The starting design was an 80-residue minibinder that laid its three-stranded sheet against helices of a bacterial serine acetyltransferase.

Target: MIESKKDLKEYLEADYIAIHKPSRRSPVWRYLVLLRKTEYYKNTGNFLFGKIYSLLLQRYNLKTGISIHINNFGKGLGLFHYGSIVVNHSARFGDWCVIQNGVNIAENVRGGILYTLLREQKSMVI

Starting binder: SMRELAEELEEKAEKKYGTDDPNEEVTVILHLEYDEEKGKDVYWFGVFRENFDEEKSEITPLAMEVVPVDEADKLFELLQ

Here is the predicted structure of the unmutated complex.
Amino acid sequence: MIESKKDLKEYLEADYIAIHKPSRRSPVWRYLVLLRKTEYYKNTGNFLFGKIYSLLLQRYNLKTGISIHINNFGKGLGLFHYGSIVVNHSARFGDWCVIQNGVNIAENVRGGILYTLLREQKSMVI
Amino acid sequence: SMRELAEELEEKAEKKYGTDDPNEEVTVILHLEYDEEKGKDVYWFGVFRENFDEEKSEITPLAMEVVPVDEADKLFELLQ
Repeated sequence: MIESKKDLKEYLEADYIAIHKPSRRSPVWRYLVLLRKTEYYKNTGNFLFGKIYSLLLQRYNLKTGISIHINNFGKGLGLFHYGSIVVNHSARFGDWCVIQNGVNIAENVRGGILYTLLREQKSMVI
Repeated sequence: SMRELAEELEEKAEKKYGTDDPNEEVTVILHLEYDEEKGKDVYWFGVFRENFDEEKSEITPLAMEVVPVDEADKLFELLQ
């Protein structure tokens, strides 16, 4: 979990590497930056910036078709495409996971490809 | 309508705060919520600048205001 500025820096560096050092203009990179900053401010109890970043992330969710919630993933989230990604708010995964487009992770939901990776491994498709 | 209000606020915010820096993004938030202390619906409004070129940079609040929904025209005063 991101609970300090040190953690935030580590998570952003790992995410940057995980998606192959994208352009700063990349919509996926900007989504990840907003996601991780939302995690930081929410986890550290900064109500104002937590609200600001949550609303910015929500706007970006609508633009990208990605619905990932804070603390779903550890550092190094491999997010290479946008569109049709839905992850349940209570889902928890480790570091270095890769998520493909068309993934739907929810309770009692069918009709998606689920990937869970722990450090360069893929989970079985369910 | 709230959509028309948001679009007009976005247009004025872009005119006032817009930038040619491709690494910056100016975003308008217009969020409807119920204020329990006031007992009425309000607009939570803000204009924010994020710089995606610097990992440690914090967002810059350019304008922020909360107004009752029937006083929405006051939001345009922030963008003059």

The binder's I29, H31, W44, F48 and I59 covered a hydrophobic patch formed by the target's I52, Y53, L55 and L56, while F52 reached from a loop to the target's R30, V33 and L34. Around them, the binder's E10, E25, E33 and E50 formed salt bridges with the target's R59, K63, K51 and K37, respectively. All structures and binding outcomes described here were computed rather than measured.

With E10R and D53K in the binder, computed binding fell sharply. E10 in the helix had paired with the target's R59, but arginine found no lasting partner, and loop position 53 only grazed the target's R24 either way. The pose shifted, and two new positive charges probably suited this basic surface poorly.

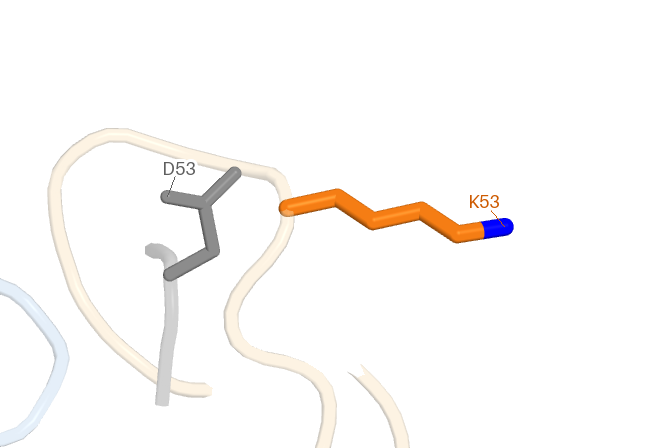
D53K, with no target residue near enough to draw; in the close-ups, old side chains are gray, new ones orange and target residues blue. These views use one predicted model apiece and draw its polar contacts as dashes; the text counts only contacts that most of the models share.

The variant carrying W44Y and I59M was predicted to bind more weakly. Tyrosine on the second strand kept tryptophan's contacts with the target's K51, I52 and L55. Methionine on the third strand gave up the target's I52 and Y53, reaching L34 instead, and the binder moved, breaking its salt bridge to R59.

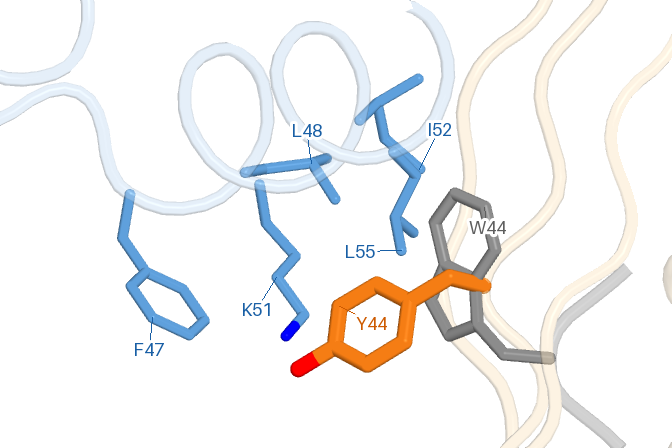
W44Y beside the target's F47, L48, K51, I52 and L55.

E14K and E37K left computed binding about the same, and the starting design remained the running best. Neither binder position, one helical and one in a loop, held a steady target contact before or after, which may explain why both charge reversals were tolerated.

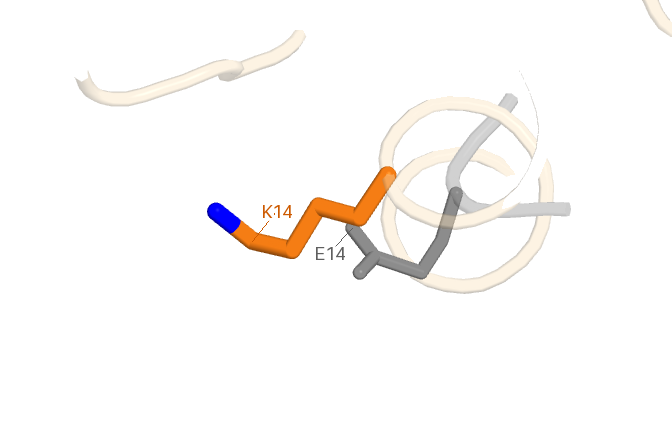
E14K, with no target residue near enough to draw.

Combining I29E with F52W sent computed binding steeply down, and the complex could not be placed reliably. I29 on the first strand had rested on the target's L55 and L56, where a carboxylate would be costly to bury. Tryptophan may also have crowded the space F52 occupied against the target's R30, V33 and L34.

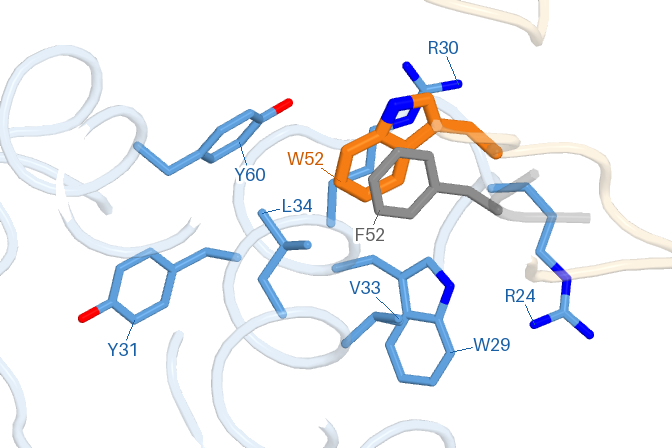
F52W near the target's W29, R30, V33 and L34.

P22Q with F52N also lowered computed binding. The binder's P22 had leaned on the target's R25 and made a backbone hydrogen bond to R30, whereas glutamine only brushed R25. Asparagine, small and polar, lost the phenyl ring's packing, and in the shifted pose the binder's E25 let go of the target's Y60 and K63.

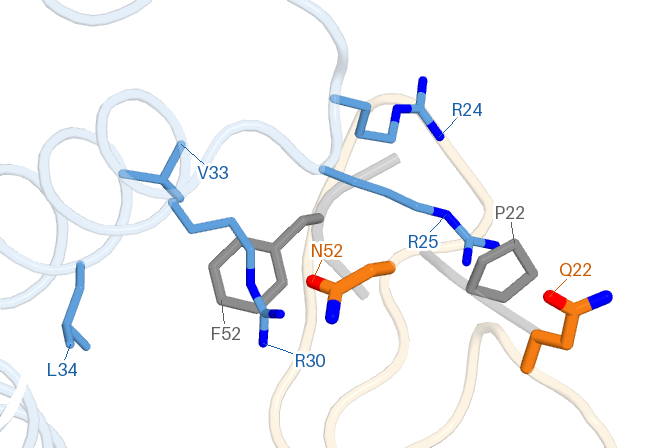
F52N and P22Q with the target's R24, R25, R30, V33 and L34.

Weaker binding was predicted for E25Q with V28W, both on the first strand. Glutamine lost the salt bridge to the target's K63 and the contacts with Y60, and hardly reached R30. Tryptophan merely preserved valine's backbone hydrogen bond to the target's R59 as the binder shifted, so its bulk offered no evident compensation.

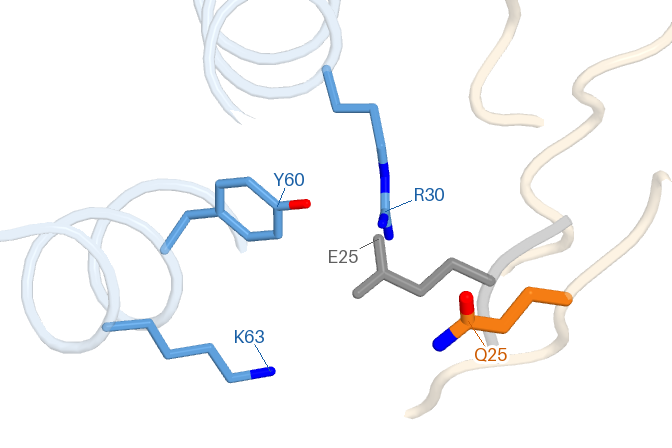
E25Q near the target's R30, Y60 and K63.

For E55A with I59V, computed binding went up, and this variant became the running best. The binder's loop residue E55 had sat close to the target's E13, so alanine, which made no steady contact, plausibly relieved a repulsion. Valine kept the packing and backbone hydrogen bond with the target's Y53 but gave up I52 and L56. The gain could not be assigned to either substitution alone.

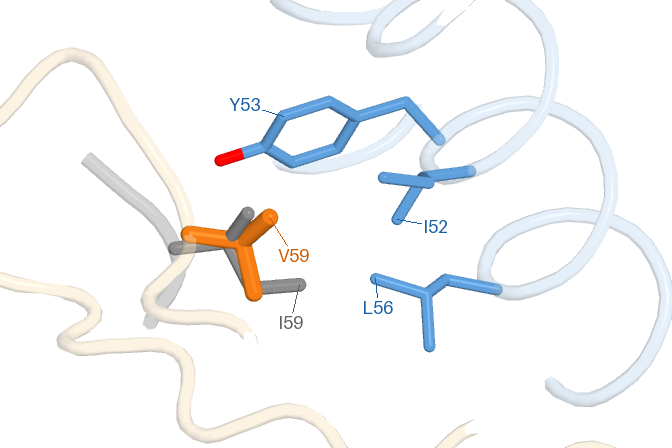
I59V beside the target's I52, Y53 and L56.

On that new background, P22F and S57K caused a large drop in computed binding, with no dependable pose. In the binder's loops, P22 had made a backbone hydrogen bond to the target's R30, and S57 had hydrogen-bonded to K5 and, through the backbone, to Y41. Lysine might have been repelled by the target's K5, and removing proline might have loosened its loop.

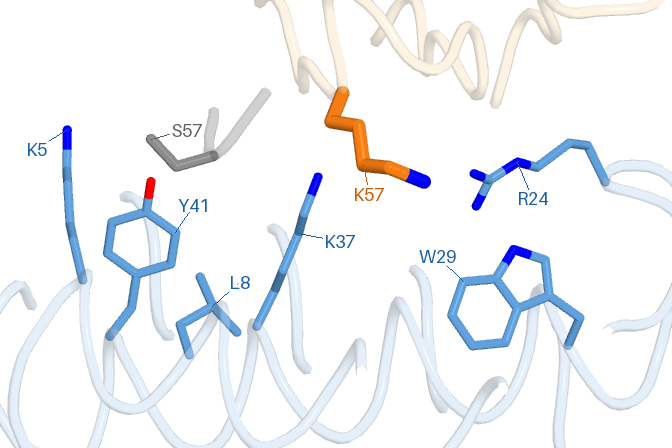
S57K among the target's K5, R24, W29, K37 and Y41.

The E10A and I29W variant was predicted to bind far more weakly and had no well-defined placement. Alanine could not form the salt bridge to the target's R59. Isoleucine had fitted against the target's L55, L56 and R59, and the much larger indole may have been too bulky there.

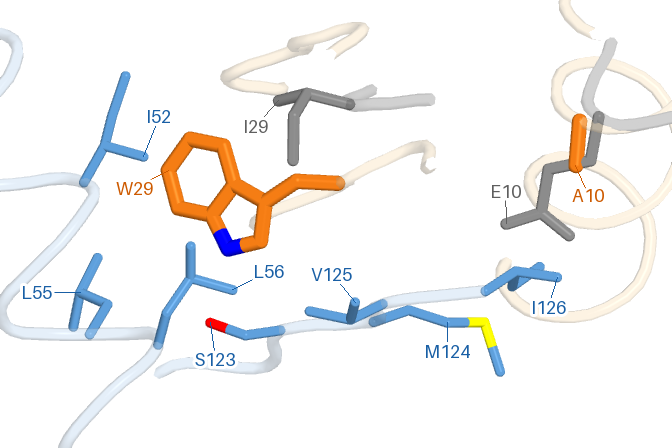
I29W and E10A, with target residues including I52, L55 and L56.

Adding F48L and V59L gave a variant predicted to bind more tightly, and it took over as the running best. On the second strand, leucine traded phenylalanine's contact with the target's I52 for Y53 and L56. The binder's L59 retained the target's Y53 while adding packing on L34 and a backbone hydrogen bond to K37. The pose shifted, with the binder's E25 now pairing with the target's R25 and R30, and its E10 leaving R59. The two leucines seemed to seat the sheet better, though their contributions were not separated.

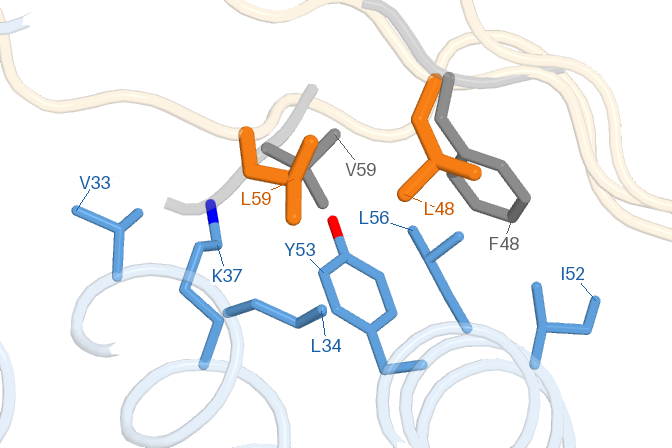
V59L and F48L against the target's L34, K37, I52, Y53 and L56.

Computed binding dropped heavily when H31M and K56W were introduced, and no pose was convincing. The binder's H31 had packed on the target's L55 from the first strand, while K56 in the loop scarcely touched R24. Those contacts did not explain so large a loss.

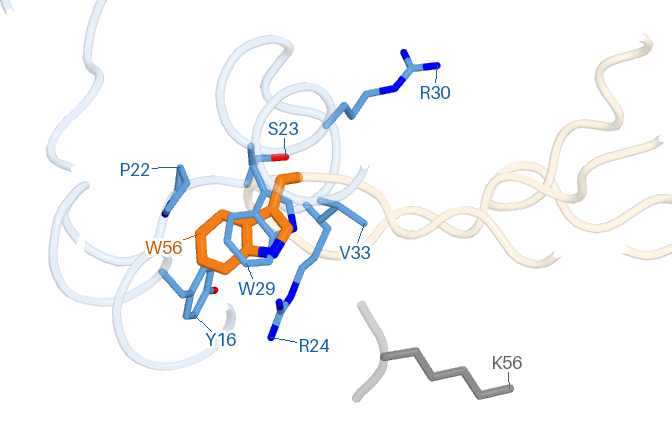
K56W near the target's Y16, R24, W29 and R30.

E50Q and E65R brought computed binding down. On the second strand, E50 had by then paired with the target's R30, which neutral glutamine only skimmed, and the binder's E25 also lost its bridge to R25. Position 65 on the third strand stayed marginal beside the target's L48, so the lost charge pairs seemed the likelier cause.

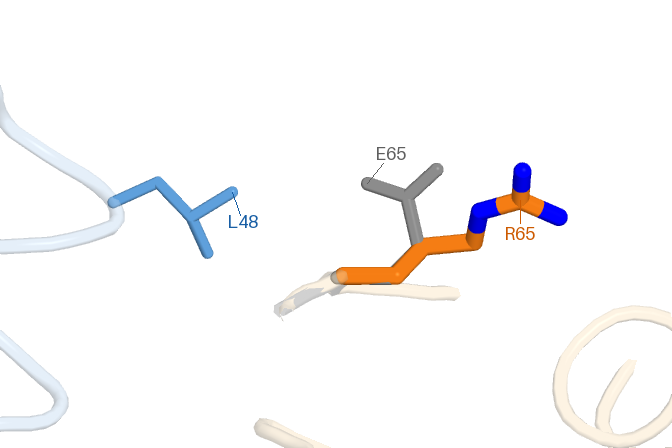
E65R beside the target's L48.

Much weaker binding was predicted with E58T and L59A on the third strand. Threonine gained a backbone hydrogen bond to the target's K37, where glutamate had only grazed V33. Alanine touched the target's K37 and Y53 but lost L34 and both of leucine's backbone hydrogen bonds. The binder slid, and its W44 and L48 came off the target's L55 and L56, suggesting that leucine had helped hold the sheet in place.

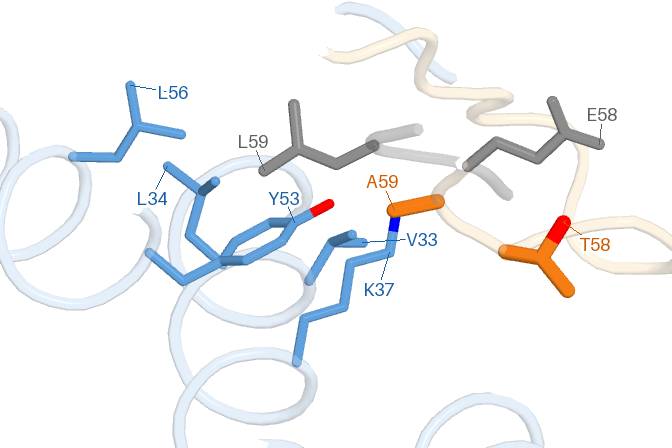
L59A and E58T with the target's V33, L34, K37, Y53 and L56.

E25I together with L59S greatly reduced computed binding and left the pose uncertain. Isoleucine could not replace glutamate's salt bridges to the target's R25 and R30, and serine offered little nonpolar surface to L34 and Y53. Either loss could have been responsible.

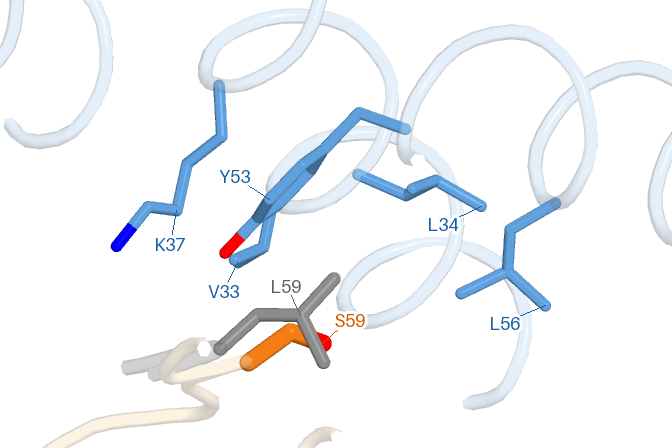
L59S near the target's V33, L34, K37, Y53 and L56.

With E50P and F52I, the binder was predicted to bind much more weakly. Proline removed the salt bridge to the target's R30 and may have distorted the strand. Phenylalanine had lain against the target's R24, R25 and R30, whose flat guanidinium groups suit an aromatic ring, but isoleucine made only glancing contact with R24 and W29. The binder's E25 lost its salt bridges in the altered pose.

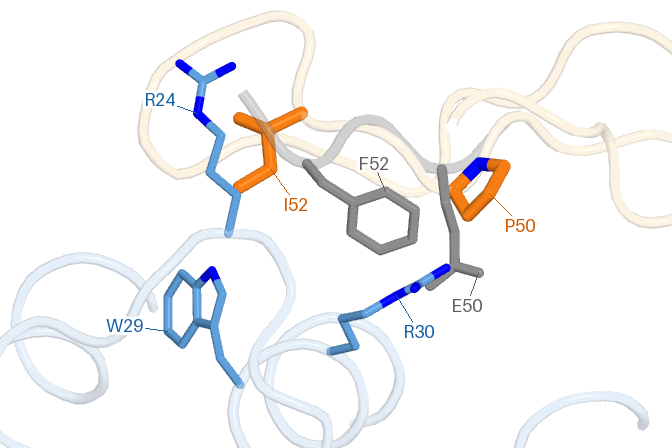
F52I and E50P beside the target's R24, W29 and R30.

W44D and E54I produced a steep fall in computed binding. Aspartate formed a salt bridge with the target's K51 but surrendered tryptophan's packing on F47, L48, K51 and L55. In the loop, isoleucine exchanged a backbone hydrogen bond to the target's R24 for packing on L12, E13, Y16 and W29. The binder shifted, and the new contacts apparently did not make up for those lost.

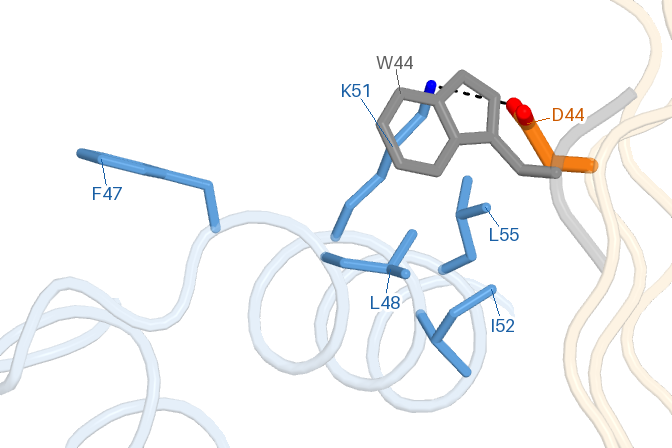
W44D facing the target's F47, L48, K51, I52 and L55.

The best design overall carried F48L, E55A and I59L, the last reached by way of valine. It had a confidently modelled interface and was predicted to bind far more tightly than the starting design.

Final binder: SMRELAEELEEKAEKKYGTDDPNEEVTVILHLEYDEEKGKDVYWFGVLRENFDEAKSELTPLAMEVVPVDEADKLFELLQ

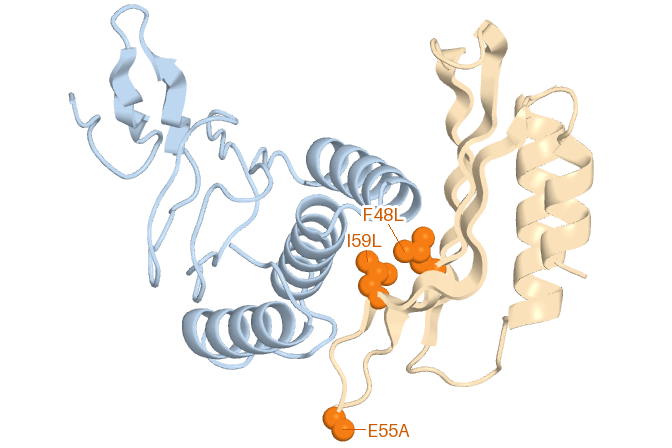
The final complex, with the target pale blue, the binder pale orange and side chains that differ from the start as orange spheres.

Since substitutions always came in pairs, preferences at single positions remained inferences. The predictions favored a hydrophobic sheet, with the binder's I29 and L48 as medium aliphatic side chains on the target's L55, L56 and Y53, a branched residue such as leucine at 59 against L34 and Y53, and a large aromatic at 44 over F47, L48, K51 and L55. The binder's H31, P61, M64 and V66 completed that cover. At the rim, they favored phenylalanine at 52 among the target's arginines, glutamates at 25 and 50 for R25 and R30, and a neutral residue at 55, with the binder's E33 pairing with K51. They argued against charge or extra bulk at 29, a tiny side chain at 59, stripping the ring from 44 or 52, neutralizing the paired glutamates at 25 and 50, and placing like charges close together across the interface.